Scientist: The target is a DUF6968 domain-containing protein from Niastella.

Target sequence: MRTYIAERTLYLKNADEEVKEVNLGIGQPYYREEGNWACPIQLIGLFENLSDVPGEDSFQALMLAQNLARTLLNALVEKGWSVYCFEDKEVDVDTLFKVGI

Starting minibinder: NRKERRLERYERFKKAIEKFAEELYEAFVEIVEELNGGDDDEEEDEEMFEELDEFIEYMEESFEEWFELQNQ

This is the structural model for those sequences.
Amino acid sequence: MRTYIAERTLYLKNADEEVKEVNLGIGQPYYREEGNWACPIQLIGLFENLSDVPGEDSFQALMLAQNLARTLLNALVEKGWSVYCFEDKEVDVDTLFKVGI
Amino acid sequence: NRKERRLERYERFKKAIEKFAEELYEAFVEIVEELNGGDDDEEEDEEMFEELDEFIEYMEESFEEWFELQNQ
Repeated sequence: MRTYIAERTLYLKNADEEVKEVNLGIGQPYYREEGNWACPIQLIGLFENLSDVPGEDSFQALMLAQNLARTLLNALVEKGWSVYCFEDKEVDVDTLFKVGI
Repeated sequence: NRKERRLERYERFKKAIEKFAEELYEAFVEIVEELNGGDDDEEEDEEMFEELDEFIEYMEESFEEWFELQNQ
């Protein structure tokens, strides 16, 4: 079991009106024996296994993991899925990855 | 020497990116098969893989930029 440092629940709706509950998780960046950092990422409910995202340092690994999550969700939106941050509140994917203005 | 160690680090990180990319594409193939019901629609799949290609390119460019800053 991996430990999350951040997580949130999303609801994805496809073209057939099926709704999936998806848990987005970002884990703690760690240093690999191979000599690079890595950051765990999970989209439970969609992907069974996602490889940890490599980075040159822990900061980069963390930033790239968040960017990967945004990228994967945007790819699903291009296939016609809609993303909800509550069961009744559709959101734009890029808004999920913005801090309040 | 110091130059050789930097080159070794660079090569190891490039290898890590390549391995990550292979694994990411494998995971995406599984999702694509689920979405298509086992049907091969190369045109729709290309759009999804383009997003992944752009992410990998972004990752490589970020690394190259960081590596060059360390060499100044």

All structures and binding changes here are computational predictions, not measurements.

The first design makes the binder edits R12->V in helix 1 and E44->Q in helix 2. How does it compare with the start, our reference?

Colleague: The pair is predicted to be neutral. R12 hydrogen-bonds to the backbone of target E34, whereas valine only rests against that residue. Q44 loses the salt bridge to target K79. Neither polar link seems essential, and the reference stays.

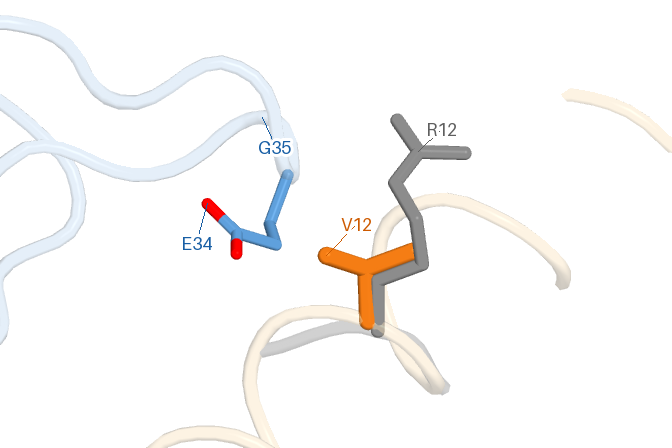
R12->V near target E34 and G35, with the old side chain gray, the new one orange and target residues blue. In every panel, a dashed line is a polar contact in that particular model; only those that persist from model to model count as bonds in the text.

Scientist: What about F28->V in helix 1 with Q70->Y in helix 2?

Colleague: Binding is expected to stay about the same. F28 reaches target F47, L72 and A75, while the smaller valine keeps only F47, a loss that appears tolerable. Position 70 has no consistent target contact either way.

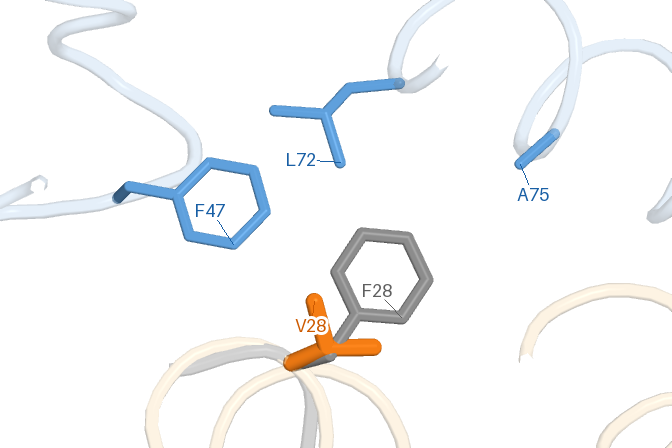
F28->V with target F47, L72 and A75.

Scientist: And E23->R with E30->R, both in helix 1?

Colleague: They come out level in the prediction. E23 hydrogen-bonds to target S51, which arginine only grazes, and position 30 stays clear of the target. That hydrogen bond may contribute little.

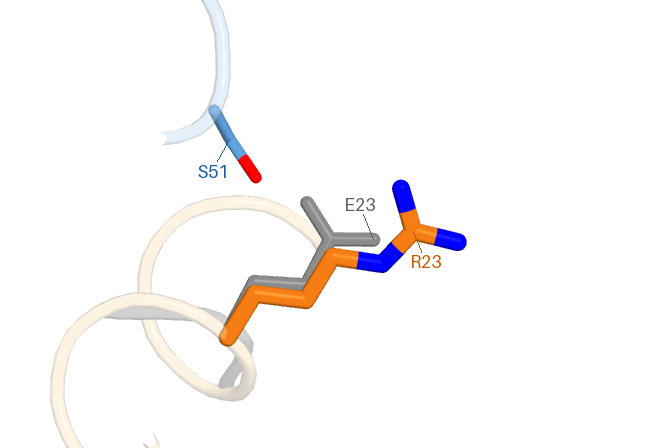
E23->R beside target S51.

Scientist: What do E51->Q and F55->W do in helix 2?

Colleague: Little change in binding is predicted. Q51 still touches target A75 and removes a negative charge near target E78. F55 lies against the target's helical residues L64, N67, L68 and T71. Tryptophan keeps those, reaches V53 and hydrogen-bonds to N67, so a larger ring fits without an evident advantage.

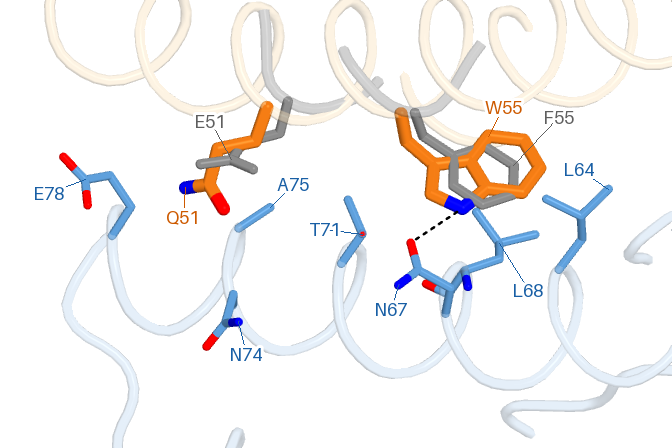
F55->W and E51->Q with target L64, N67, L68, T71, N74, A75 and E78.

Scientist: How about R9->F in helix 1 with E51->D?

Colleague: That is expected to hurt. F9 trades a salt bridge with target E56 for contact with P54, G55 and E56, and the shorter D51 loses target A75. The binder also shifts: its R6 takes over the salt bridge, while its L24 and F28 leave target L68 and L72, respectively. Either edit could be responsible.

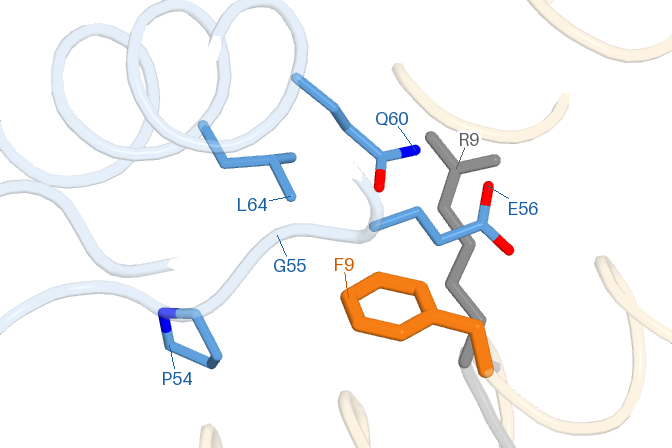
R9->F with target P54, G55, E56, Q60 and L64, the old binder overlaid on the new pose.

Scientist: And R9->I with F55->M?

Colleague: This design comes out behind in the prediction. Isoleucine gives up the bridge to target E56 and just brushes G35. Methionine keeps target L64 and L68 but loses N67 and T71, perhaps because a flexible chain covers that helix less well than a flat ring.

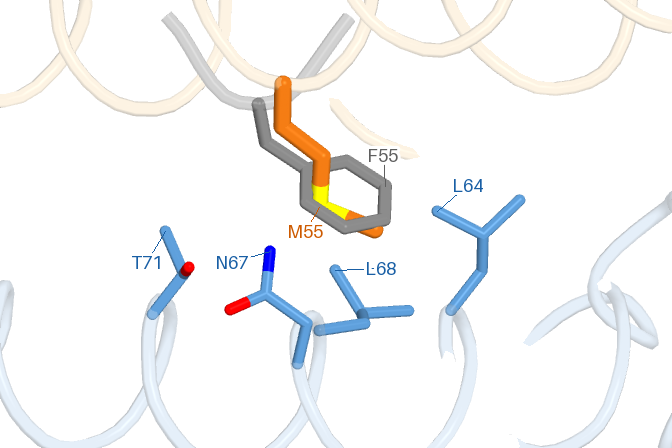
F55->M with target L64, N67, L68 and T71.

Scientist: Next is L24->W in helix 1 with Y58->L in helix 2.

Colleague: Together they are predicted to impair binding. L24 touches target L68, and tryptophan adds I41, F47, L50, L72 and a hydrogen bond to the S51 backbone. But Y58 lay against target L64 and N67, whereas leucine hardly reaches N67. Binder F20 also loses target S51, and binder E44 its salt bridge. These losses may outweigh the added contacts, or tryptophan may crowd the site.

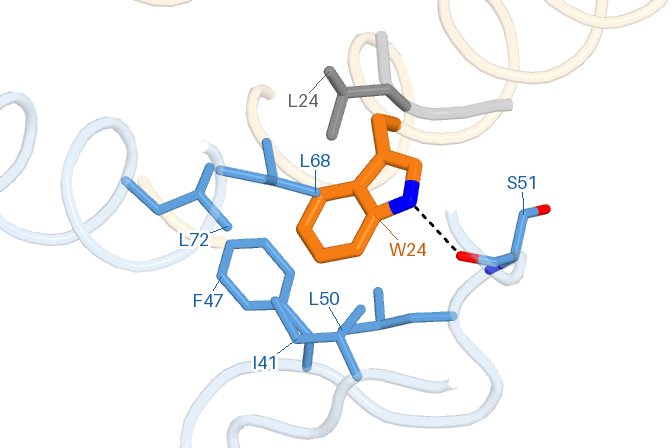
L24->W among target I41, F47, L50, S51, L68 and L72.

Scientist: What happens with F20->I in helix 1 and F55->A?

Colleague: The combination is predicted to be deleterious. F20 spans target S51 through P54 and reaches L68, but isoleucine retains only V53. Alanine at 55 keeps only target T71. Removing both rings probably leaves the hydrophobic surface around target L68 poorly covered, especially as binder L24 loses it too.

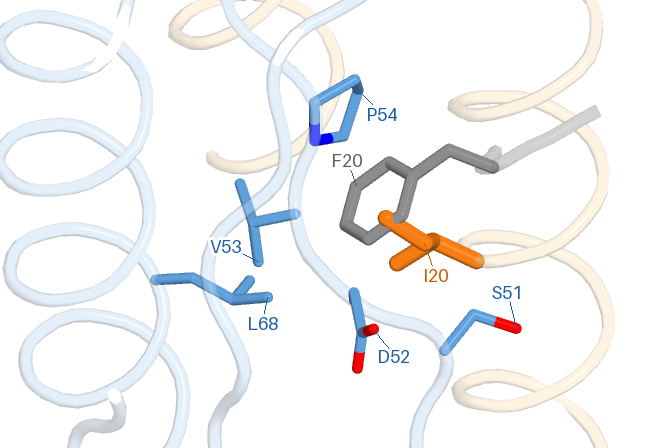
F20->I with target S51, D52, V53, P54 and L68.

Scientist: And binder E34->V in helix 1 with W66->Y in helix 2?

Colleague: They are expected to make little difference. Valine loses the salt bridge to target K20, apparently a dispensable one. Tyrosine rests against target E56 as tryptophan does, one uncharged ring replacing another. The start is still the reference.

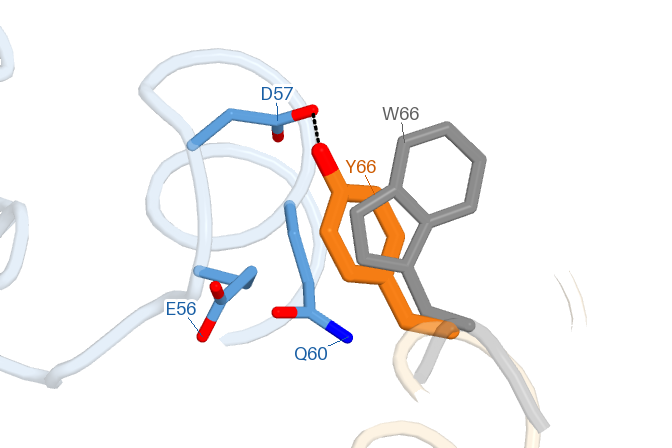
W66->Y near target E56, D57 and Q60.

Scientist: What about E51->L and F63->N, both in helix 2?

Colleague: These are predicted to improve binding, and this design becomes the reference. Leucine removes the negative charge near target E78 and contacts N74 as well as A75. Glutamine also removed that charge, in a design with no predicted gain, so leucine's nonpolar surface may matter. N63 largely withdraws from target E56, where F63 rested, and binder S62 gains a hydrogen bond to target Q60. The credit can't be divided between the edits.

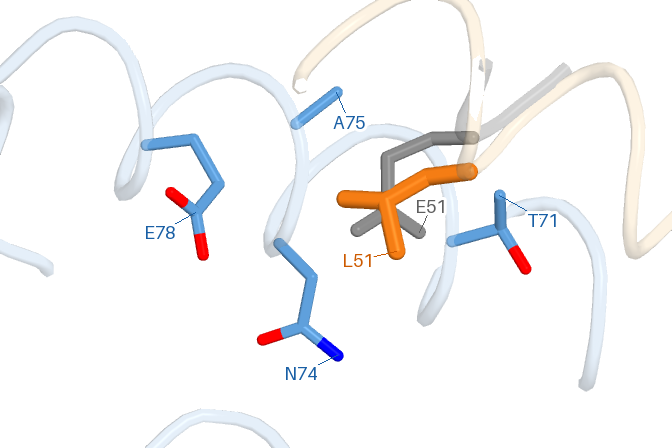
E51->L with target T71, N74, A75 and E78.

Scientist: From that reference, how do E47->Q and F55->L fare in helix 2?

Colleague: They fall behind in the prediction. Q47 removes another negative charge near target E78, which should be harmless. F55 covers target L64, N67 and L68 in this reference, while leucine holds only L68, making it the likelier cause.

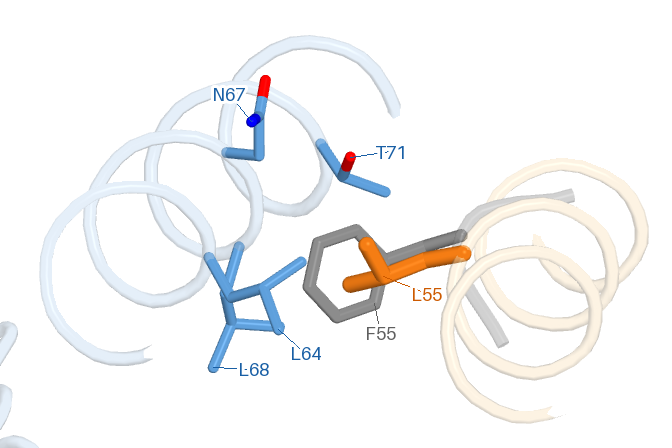
F55->L with target L64, N67, L68 and T71.

Scientist: And binder N36->D in helix 1 with F55->T?

Colleague: Weaker binding is predicted. D36 turns a hydrogen bond with target K79 into a salt bridge. The small, polar T55, however, loses target L64 and L68 and only skims N67 and T71. The charge pair seemingly can't compensate for uncovering those leucines.

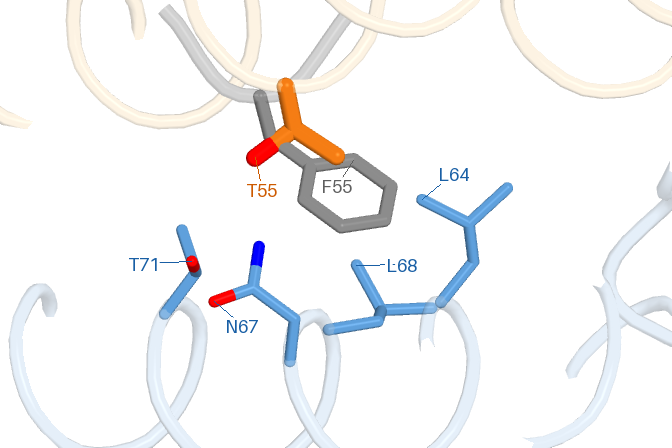
F55->T with target L64, N67, L68 and T71.

Scientist: What of F55->M with M59->N, a helical turn apart?

Colleague: That is expected to hurt badly. M55 keeps only target L68. M59 touches target P54 and L64, whereas asparagine loses P54 and sets a polar amide against the leucine. Weakening neighbouring parts of one hydrophobic patch may explain the large drop, though neither edit is seen alone.

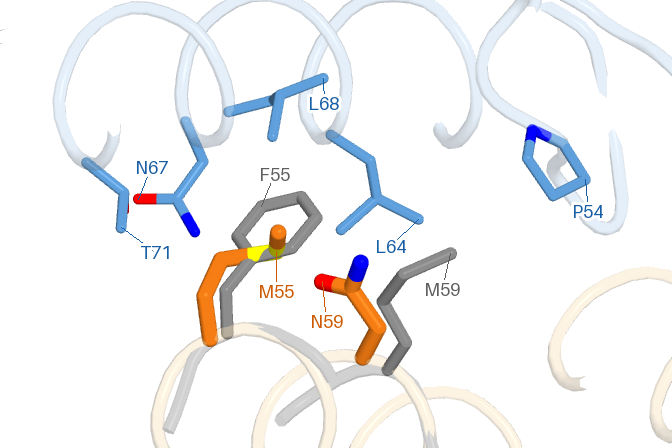
F55->M and M59->N with target P54, L64, N67, L68 and T71.

Scientist: How about E44->Q with F55->H?

Colleague: The predicted effect is neutral, so the reference stands. Position 44 only grazes target K79 before and after. Histidine preserves the contacts with target L64, N67 and L68 and hydrogen-bonds to N67. Like tryptophan, it suggests that a flat ring is what counts here, even a fairly polar one.

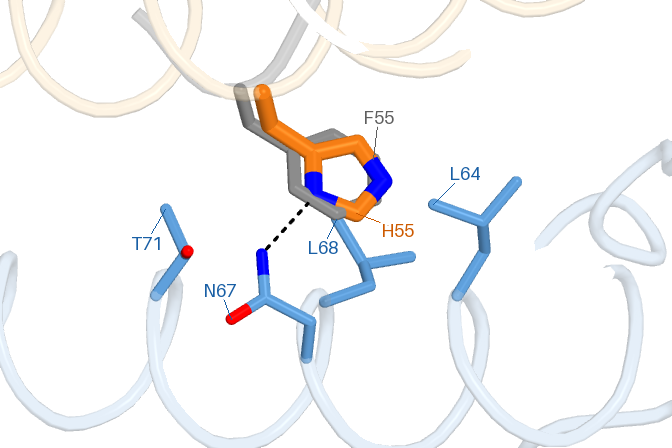
F55->H with target L64, N67, L68 and T71.

Scientist: And I31->L in helix 1 with W66->R?

Colleague: This design comes out ahead in the prediction and is the new reference. L31 touches the target's loop residues L46 and F47 just as isoleucine does. W66 only skims target E56 and Q60, whereas arginine forms salt bridges with E56 and D57. A positive charge on that acidic loop is the plausible reason, although leucine may contribute.

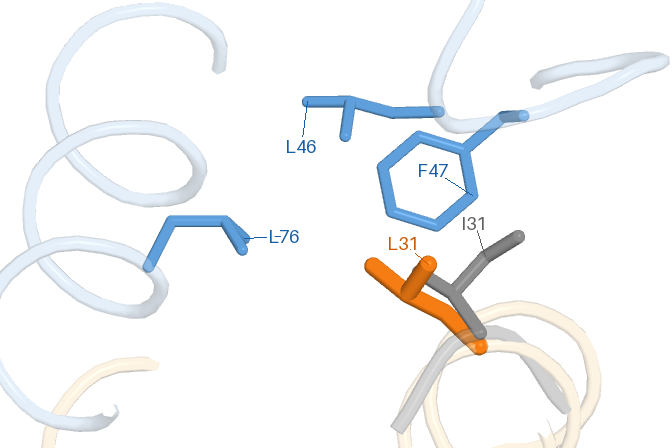
I31->L with target L46, F47 and L76.

Scientist: What do Y10->G and R12->Y do in helix 1?

Colleague: They are predicted to impair binding, so neither is kept. Y12 loses the hydrogen bond to the backbone of target E34, but so did valine without a predicted penalty. Position 10 has no consistent target contact, so the contacts don't explain this well. Glycine may destabilize the binder's helix.

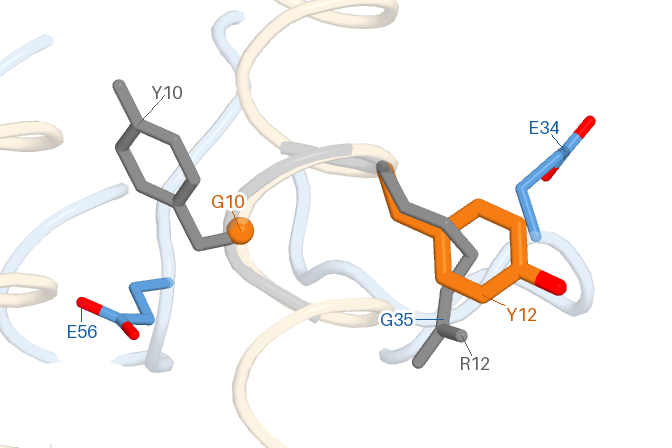
R12->Y and Y10->G with target E34, G35 and E56.

Scientist: Which design is best overall?

Colleague: The one carrying I31->L, E51->L, F63->N and W66->R. It is predicted to bind far better than the start, with a confidently modelled interface.

Final sequence: NRKERRLERYERFKKAIEKFAEELYEAFVELVEELNGGDDDEEEDEEMFELLDEFIEYMEESNEERFELQNQ

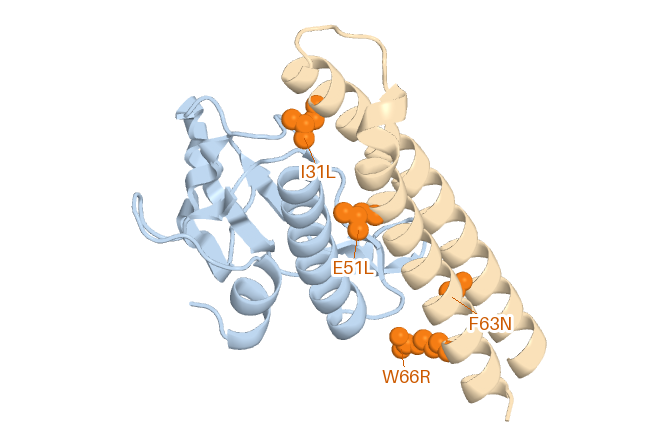
The final complex, with the target pale blue, the binder pale orange and side chains that differ from the start as orange spheres.

Scientist: So what does this target want from a binder?

Colleague: The predictions favor broad hydrophobic coverage around target P54, L64 and L68, supplied by binder F13, F20, L24, F55, Y58 and M59. Position 55 appears to need an aromatic ring: phenylalanine, tryptophan and histidine are tolerated, while every design with methionine, leucine, threonine or alanine there falls behind. Binder A27, F28 and L31 cover the target's loop at L46 and F47, with valine tolerated at 28.

Beside that core, the predictions favor leucine at binder 51, against target N74 and A75, and arginine at 66, facing the acidic E56 and D57. Those arrive with N63 and L31, respectively, which may share the credit. The polar links from binder 23, 34 and 44 look replaceable.

Since every edit comes in a pair, the cautions are inferences too. The predictions argue against shrinking binder F20 or Y58, making M59 polar, putting aspartate at 51 or a hydrophobic residue at 9, and placing glycine within helix 1. Extra contacts, such as those from tryptophan at 24, are no guarantee of better predicted binding.